# Substitutions in a nanobody designed against CutA

The target was the divalent-cation tolerance protein CutA from Verrucomicrobiota, and the binder was a 121-residue nanobody (VHH). All structures and binding effects described here were computed, and only experiments could confirm them.

Target sequence: MKLALTTFATQEEAAAVVRQLLEERVIACGTILPPARSLYVWHGKVEDSTESVVLLKTGASRLDDLRERLLALHPYDTPEFVVLDPETASPAYLAWVRQSCGE

Starting nanobody: QVQLVESGGGSVQAGGSLRLSCAASGVIDRLRLLGWFRQAPGKQREFVAAINVRSGLTYYADSVKGRFTITRDNAKNTMYLQMDSLKPEDTAVYYCNARRPDVSPGEENYWGQGTQVTVSS

Predicted structure:
């Protein structure tokens, strides 16, 4: 399985995109974290904004499809899409993830 | 620079319908999200609905799901909010909003002047 981090400006945008990805079966789960503060430099200024962080869980064979669909659905021109490779997962959980993505 | 002009606000009895319009002009070719927020007296501005102009995906606050519908006419650069089954709790100033997202989380926000919606019981 793979994990992917992405962010949205609002909880509502995050929920709508996660729901669509679930309906397309390119993810098994999307966990939307409580709102977070993001500090960053944008156009030469330090900005301080609220974001919704999302952890996506998918099968390893679906990662390319997930990247394509997330980039198409995401409001941002260049969204955060950072993939994490779990060292291990419990066999039952891994089997559930794979079945949920049609692996 | 983007300008947004709302119209279609007014007074209606509970259970009635209104349709809001928002016309966008200026440098609009890179806008990605068009939407509506509202603010009741003494309350914070809250999200109502939005549409992603690239994907067509729509987003709704839970309080308006199933009652409000956001649509867009690409040819006229106009967005609409159809509001059905209106409740007194929907009484607010409704603001058209446009967003030009860039590299997450960077974005530009544009706001209209607002249009009053009043729902009487």
């Amino acid at each position: 399985m793979k994990l992917a981090l992405t962010t949205f400006a609002t909880q509502e945008e995050a929920a709508a995109v996660v729901r669509q990805l679930l309906e397309e079966r390119v993810i098994a789960c999307g966990t939307i974290l409580p709102p977070a503060r993001s500090l960053y430099v944008w156009h030469g200024k330090v900005e301080d904004s609220t974001e919704s962080v999302v952890l996506l869980k998918t099968g390893a064979s679906r990662l390319d499809d997930l990247r394509e669909r997330l980039l198409a659905l995401h409001p941002y021109d260049t969204p955060e899409f950072v993939v994490l490779d779990p060292e291990t997962a419990s066999p039952a959980y891994l089997a559930w993830v794979r079945q949920s993505c049609g692996e | 620079q983007v300008q947004l002009v709302e119209s279609g606000g007014g007074s209606v009895q509970a259970g009635g319908s209104l349709r809001l319009s928002c016309a966008a002009s200026g440098v609009i070719d890179r806008l990605r999200l068009l939407g509506w927020f509202r603010q009741a007296p003494g309350k914070q501005r809250e999200f109502v609905a939005a549409i992603n102009v690239r994907s067509g995906l729509t987003y709704y606050a839970d309080s308006v799901k199933g009652r409000f519908t956001i649509t867009r006419d690409n040819a006229k650069n106009t967005m609409y909010l159809q509001m059905d089954s209106l409740k007194p709790e929907d009484t607010a100033v409704y603001y058209c909003n446009a967003r030009r997202p860039d590299v997450s989380p960077g974005e530009e926000n544009y706001w209209g002047q607002g249009t009053q919606v009043t729902v009487s019981s």

The site on CutA spanned a helical face bearing E12, E13, A16 and V17, a loop running from H74 to E80, and strands carrying Y40, W42 and E51. Numbering is sequential along each chain and does not follow an antibody scheme.

In the starting model, binder R30 and R32 in CDR1 and R54 in CDR2 formed salt bridges with target D77, while binder R99 paired with target E13. CDR2 rested against the helices, and CDR3 ran along the target loop toward the strands. Every substitution was made in the binder, on the best sequence so far, called the working design.

## Design 1: P to L at position 101

Once P to L at position 101 was in the sequence, predicted affinity was essentially unchanged. Leucine in this CDR3 position covered target P75 and Y76 as proline had. It also made a backbone hydrogen bond with target D77, plausibly because leucine has the amide hydrogen that proline lacks. Neither this bond nor new packing of binder V103 against target W42 brought a clear benefit, and the starting sequence remained the working design.

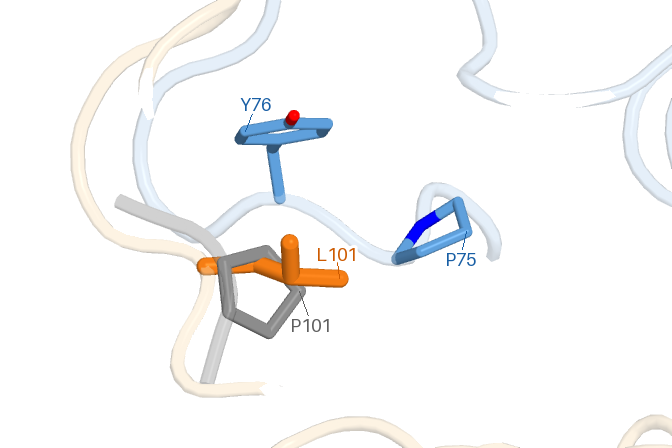
P to L at position 101 beside target P75 and Y76, with the old side chain in gray, the new one in orange and target residues in blue. Each close-up shows one of several predicted models, with close polar atoms joined by dashes; only those that persist from model to model count as bonds in the text.

## Design 2: N to W at position 52, P to L at 105, E to I at 107 and E to T at 108

For this variant, the predicted strength of binding shrank sharply, and the nanobody could not be placed reliably on the target. Binder N52 had hydrogen-bonded to the backbone of target L73, P105 had rested on target Y40 and E51, and the two glutamates had been peripheral. Tryptophan may have been too large for the CDR2 position, but its effect could not be separated from the CDR3 changes. The variant was discarded.

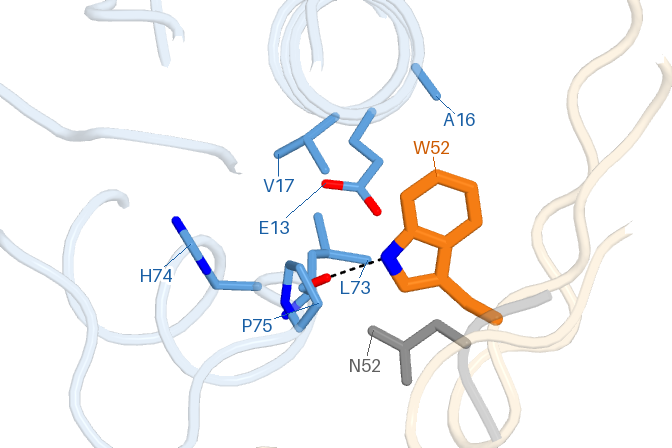
N to W at position 52, with target E13, A16, V17, L73, H74 and P75.

## Design 3: S to A at position 104, P to I at 105, G to T at 106 and E to W at 108

The takeaway for these substitutions was that modelled binding deteriorated. Binder S104 had hydrogen-bonded to target T7 and E51, which an alanine side chain cannot do. A104 and I105 both lay against target W42 instead of their former partners, while T106 and W108 found no lasting contact. Binder D102 also lost its backbone pairing with target D77 and T78. CDR3 appeared to have slipped out of register, a loss that a new salt bridge from binder R100 to target D77 did not offset. The working design was kept.

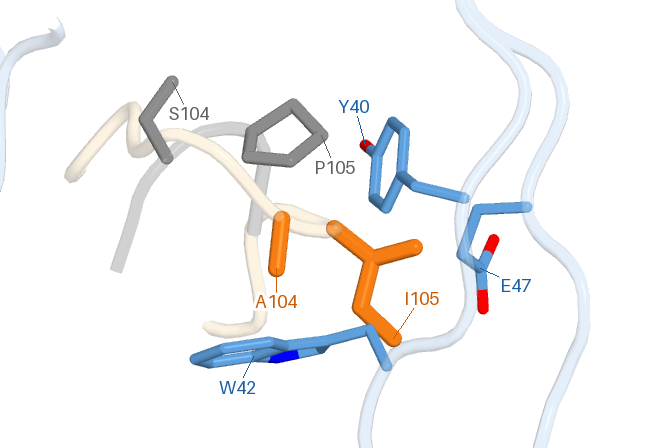
S to A at position 104 and P to I at 105 near target Y40, W42 and E47, with the old binder laid onto the new pose.

## Design 4: R to E at position 32, Y to R at 59, D to R at 102 and P to V at 105

When these substitutions were introduced, the verdict for predicted binding was severe impairment. No dependable binding geometry emerged, and the variant was dropped. Glutamate at 32 replaced a salt-bridge partner of target D77 with a like charge, a plausible liability. However, the set also altered binder Y59 on the target helix and D102 and P105 in CDR3, so the cause remained unresolved.

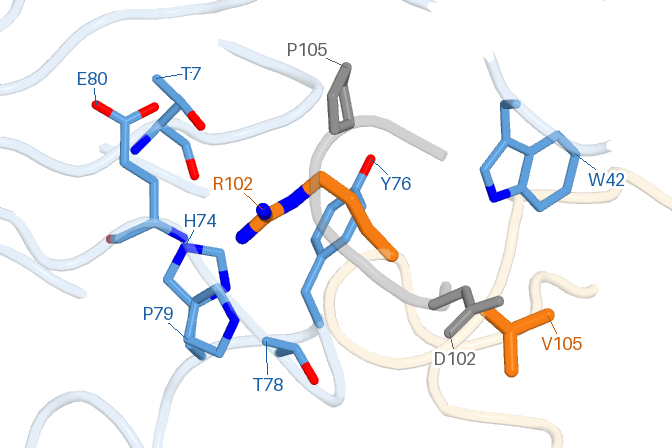
D to R at position 102 and P to V at 105 near target T7, W42, H74, Y76, T78, P79 and E80, with the variant laid onto the earlier design's pose.

## Design 5: S to N at position 55, T to R at 58, P to S at 101 and P to G at 105

The expected effect on affinity was strongly detrimental, and the model of the complex was uncertain. In CDR2, binder S55 had touched target L73, and T58 had only grazed target A16. Replacing both CDR3 prolines removed rings that had lain against target P75, Y76 and Y40, and may have left the loop too flexible. None of the changes was retained.

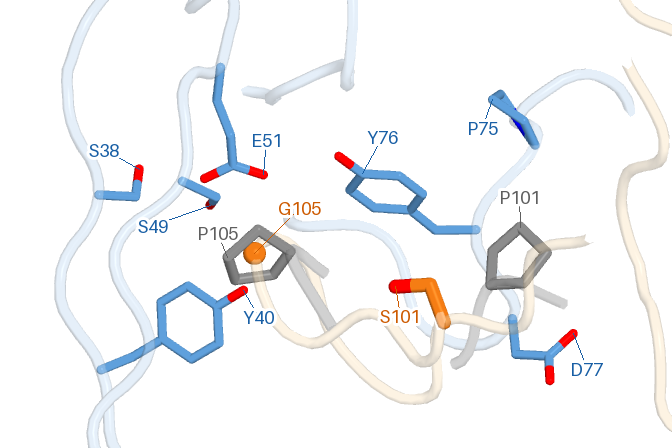
P to G at position 105 and P to S at 101, with target S38, Y40, S49, E51, P75, Y76 and D77.

## Design 6: P to N at position 101, D to Q at 102, V to T at 103 and P to W at 105

With these substitutions on the binder, predicted binding was far down against the working design, which stayed in place. No credible docked arrangement was found. Polar side chains replaced the nonpolar ones at 101 and 103 that had covered target P75, Y76 and T78, and a bulky indole replaced the compact ring at 105. Poorer packing, crowding or both could have contributed.

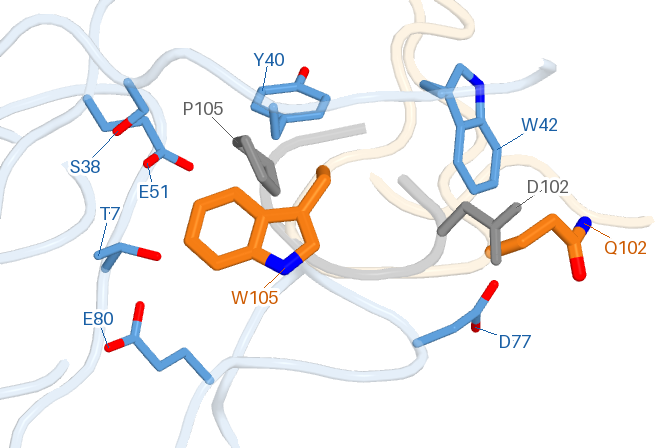
P to W at position 105 and D to Q at 102, with target T7, S38, Y40, W42, E51, D77 and E80.

## Design 7: S to T at position 55, L to F at 57, P to H at 101 and G to A at 106

Once these substitutions were in the sequence, computed affinity was about the same. Binder F57 kept the contact with target A16 and reached Q20 and L73 in place of V17, while T55 drew away from L73. Binder H101 lay on target Y76 and bonded to the D77 backbone, and A106 met target W42. Hydrogen bonds from binder N52, D102 and P105 were lost. Gains and losses apparently balanced, and the set was not adopted.

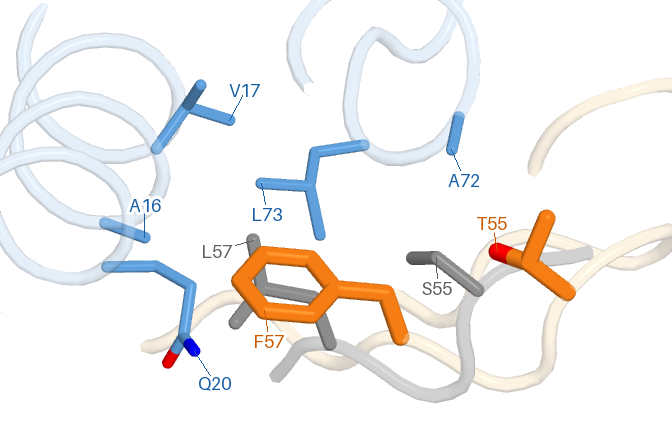
L to F at position 57 and S to T at 55, with target A16, V17, Q20, A72 and L73.

## Design 8: E to R at position 107

For the variant with E to R at position 107, the predicted strength of binding shrank, and its placement on the target was unreliable. The glutamate had only brushed target A9, W42 and Y76, so the contacts did not explain the decline. The working design was unchanged.

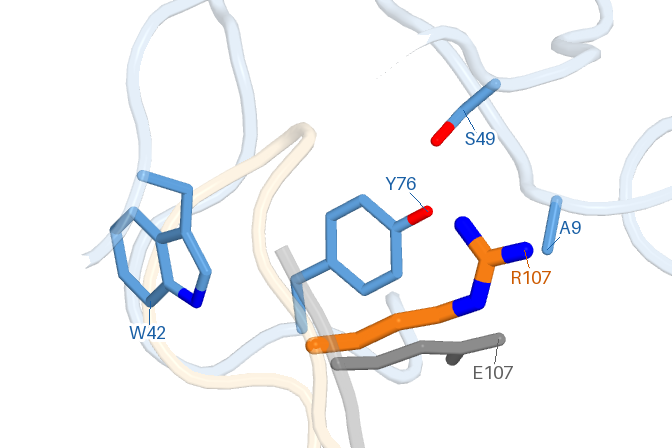
E to R at position 107, with target A9, W42, S49 and Y76.

## Design 9: R to P at position 30, L to R at 57, D to T at 102 and P to Y at 105

The takeaway here was that modelled binding deteriorated greatly, leaving no trustworthy complex. Proline at 30 could not preserve the salt bridge to target D77, and arginine at 57 put a charge where leucine had covered nonpolar target A16 and V17. Either could have been costly, as could the two CDR3 changes. The variant was set aside.

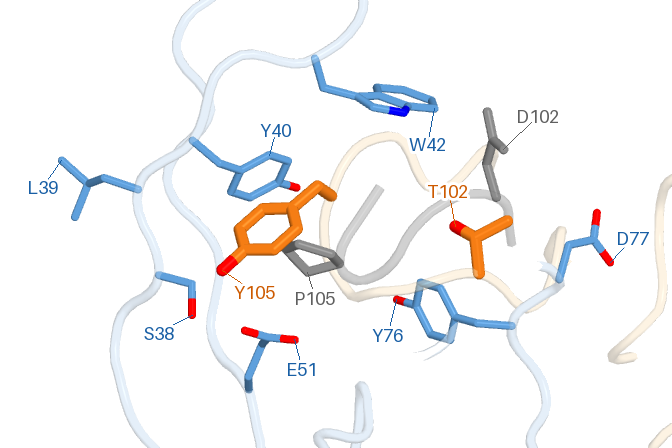
P to Y at position 105 and D to T at 102 near target S38, L39, Y40, W42, E51, Y76 and D77, with the variant laid onto the earlier design's pose.

## Design 10: D to P at position 102

When D to P at position 102 was introduced, the verdict for predicted binding was severe impairment, with no well-defined pose. The aspartate had sat unfavorably close to target D77, but its backbone had paired with D77 and T78. Proline removed the charge along with the amide hydrogen. Directly after binder P101, it may also have stiffened the loop into an unsuitable shape. This variant was not kept.

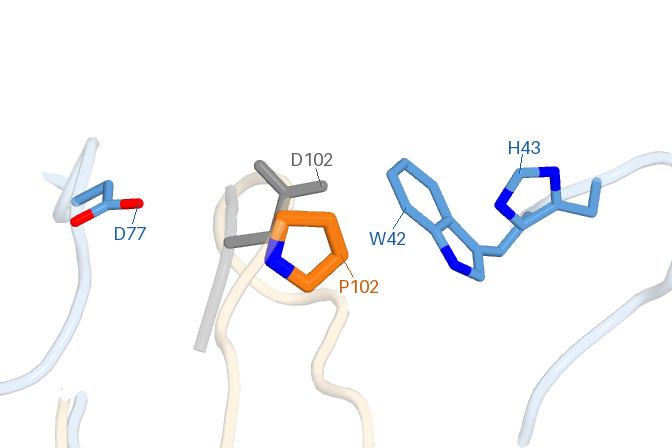
D to P at position 102, with target W42, H43 and D77.

## Design 11: V to I at position 103

No appreciable effect on affinity was expected from V to I at position 103. Both branched, nonpolar side chains rested on target T78, and the extra methylene found no new partner. The working design stayed as it was.

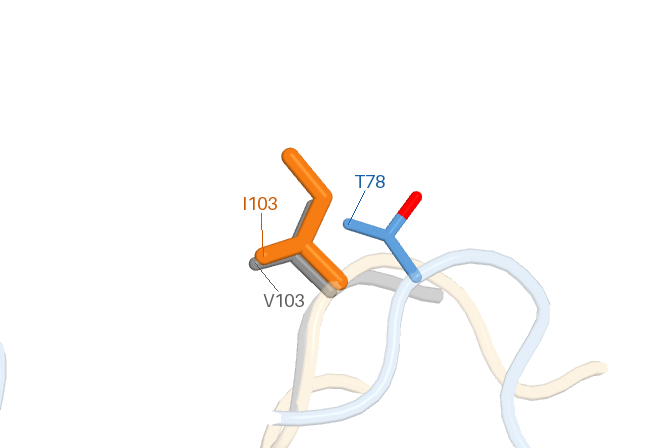
V to I at position 103, with target T78.

## Design 12: E to K at position 108

With E to K at position 108 on the binder, predicted binding was down against the working design. Glutamate had lightly touched target W42 and H43, and lysine grazed only W42. Such marginal contacts offered little explanation for the loss, and glutamate was retained.

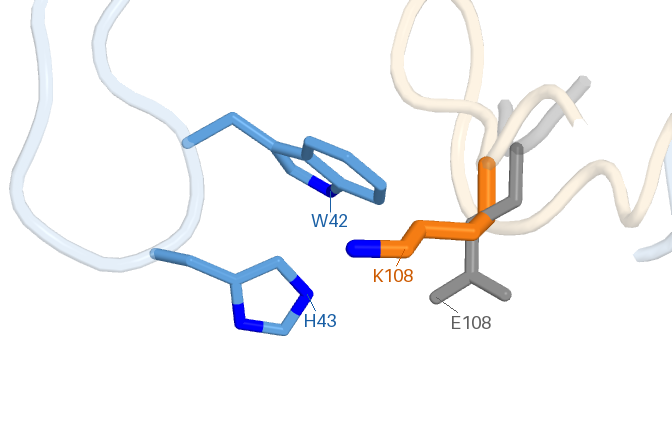
E to K at position 108, with target W42 and H43.

## Design 13: L to F at position 33

Once L to F at position 33 was in the sequence, predicted affinity was lower, and the binding geometry became uncertain. This CDR1 leucine had sat against target P75. The larger, rigid aromatic ring may not have fitted that space, so leucine stayed in the working design.

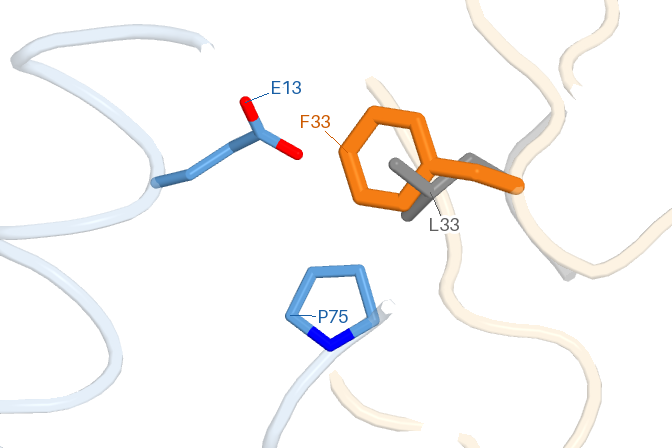
L to F at position 33, with target E13 and P75.

## Design 14: P to L at position 101, D to P at 102, V to I at 103 and E to R at 107

For this variant, the predicted strength of binding grew, and it became the working design. Binder L101 covered target P75 and Y76 and bonded to the D77 backbone. P102 kept the backbone bond with target T78, no longer placed a negative charge beside D77, and joined I103 against target W42. Binder R107 reached target A9 and hydrogen-bonded to the T50 backbone, while binder S104 and G106 gained contacts with target E80 and Y76, respectively.

Individually, these substitutions had been neutral or harmful in the predictions, so the benefit depended on their combination. One interpretation was that L101 supplied the bond to D77 that proline at 102 gave up, while avoiding consecutive prolines. The resulting loop may then have positioned the arginine productively.

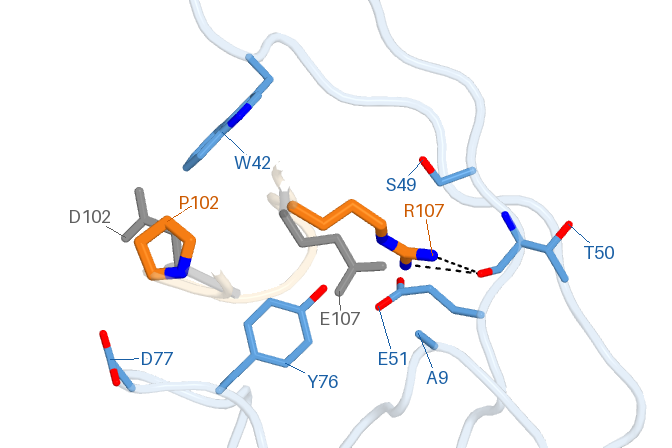
D to P at position 102 and E to R at 107, with target A9, W42, S49, T50, E51, Y76 and D77.

## Design 15: L to V at position 33, L to M at 34, V to T at 53 and I to V at 103

The takeaway for this set was that modelled binding held steady. Binder V33 still touched target P75, suggesting that a smaller aliphatic residue could fit there, and V103 still met target W42 and T78. Positions 34 and 53 had no persistent target contact before or after. Binder S104 lost its packing against target E80 at no evident cost. The working design was not replaced.

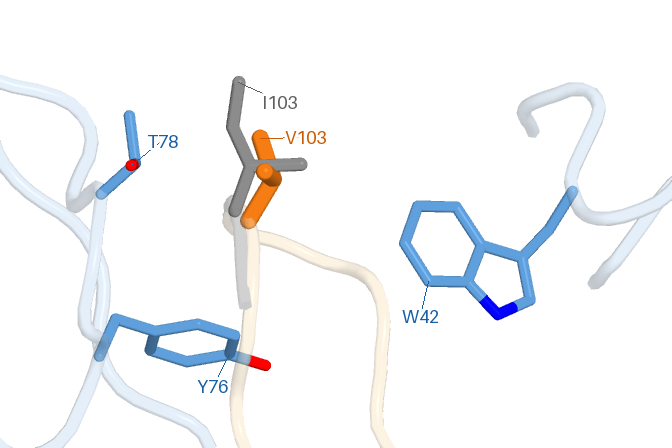
I to V at position 103, with target W42, Y76 and T78.

## Design 16: L to R at position 33, R to Y at 99, L to F at 101 and P to I at 105

When these substitutions were introduced, the verdict for predicted binding was major impairment. Binder R33 left target P75 and took up a salt bridge with target E13, which Y99 no longer contacted. F101 kept target Y76 but lost P75 and the D77 backbone bond. I105 gave up the packing on target Y40 and E51 and the bond to Y76, and binder R54 lost its bonds to the target backbone. Relocating the salt bridge evidently did not compensate for the looser hold on the target loop, and the variant was rejected.

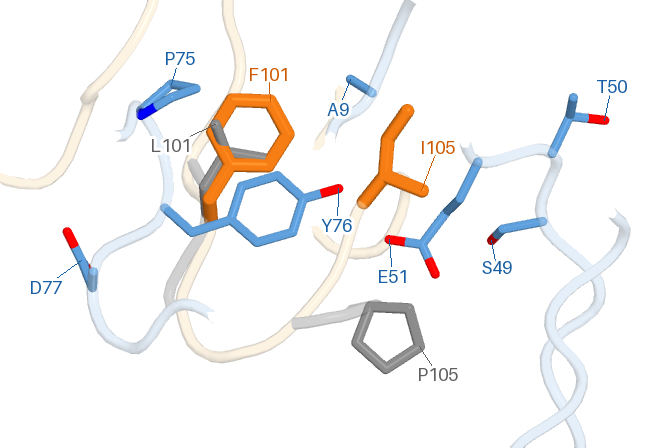
P to I at position 105 and L to F at 101 near target A9, S49, T50, E51, P75, Y76 and D77, with the old binder laid onto the new pose.

## Design 17: Y to S at position 59

The expected effect of Y to S at position 59 on affinity was beneficial. The CDR2 tyrosine had spread across target E12, E13 and A16, whereas serine touched only E13. Binder F47 and A50 now also reached target E13, suggesting that removing the ring let the nanobody settle closer to the helix. In CDR3, binder S104 exchanged its hydrogen bond to target T7 for one to the E80 backbone. This variant became the working design.

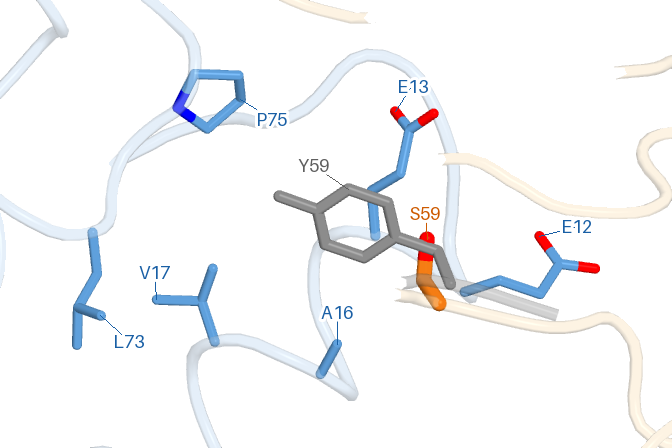
Y to S at position 59, with target E12, E13, A16, V17, L73 and P75.

## Design 18: I to V at position 103

With I to V at position 103 on the binder, predicted binding was flat against the working design. Valine reached target W42 and T78 just as isoleucine did, in line with the earlier exchanges between these residues. Isoleucine was carried forward.

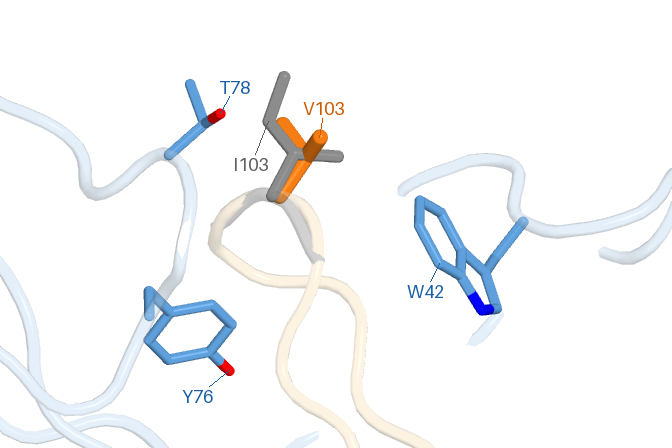
I to V at position 103, with target W42, Y76 and T78.

## Design 19: G to P at position 106

Once G to P at position 106 was in the sequence, computed affinity was about the same. Proline kept the backbone hydrogen bond to target Y76 and added packing against target Y40 and W42. However, binder P105 lost its backbone bond to Y40, and binder S104 switched from target E80 back to T7. These shifts seemed to cancel, and glycine was kept.

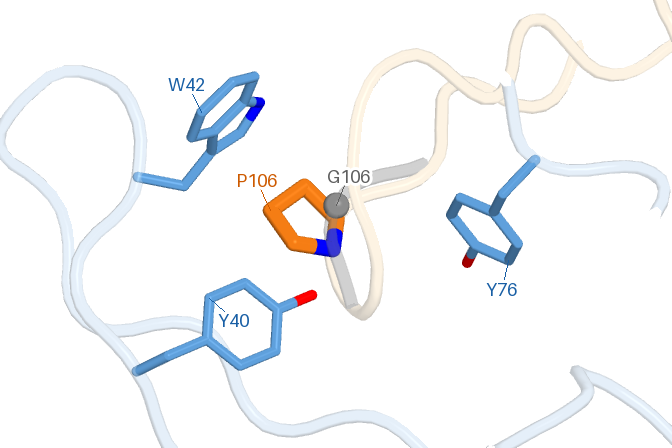
G to P at position 106, with target Y40, W42 and Y76.

## The final design

Design 17 was the best overall, with a confidently modelled interface and far better predicted binding than the starting nanobody. It carried Y to S at position 59, P to L at 101, D to P at 102, V to I at 103 and E to R at 107.

Final sequence: QVQLVESGGGSVQAGGSLRLSCAASGVIDRLRLLGWFRQAPGKQREFVAAINVRSGLTSYADSVKGRFTITRDNAKNTMYLQMDSLKPEDTAVYYCNARRLPISPGRENYWGQGTQVTVSS

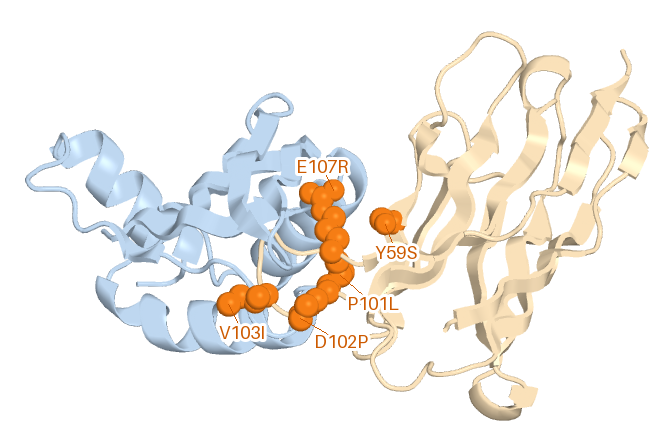
The whole final complex, with the target in pale blue, the binder in pale orange and side chains that differ from the start as orange spheres.

## What the predictions favored against CutA

The predictions favored a CDR3 that paired its backbone with target D77 and T78 while presenting nonpolar side chains to target P75, Y76 and W42. Binder L101, P102 and either isoleucine or valine at 103 met this need, with R107 reaching the target T50 backbone. P102 and R107 were favored only within that combination, and each lowered predicted binding alone. Binder S104 supplied a small hydrogen-bonding side chain, and P105 fitted against target Y40 and E51. Every variant that replaced P105 fared worse, although it was never changed by itself.

Around this loop, the favored models kept binder arginines at 30, 32 and 54 facing target D77, and at 99 facing target E13. They also kept N52 bonded to the target L73 backbone, a compact aliphatic residue at 33 against target P75, and a nonpolar residue at 57 over target A16. At 59, a small serine was preferred to tyrosine.

The predictions argued against phenylalanine at 33, lysine at 108 and consecutive prolines at 101 and 102. Less directly, they discouraged removing the arginines that faced the target's acidic residues, or adding side-chain packing at the expense of the CDR3 backbone bonds.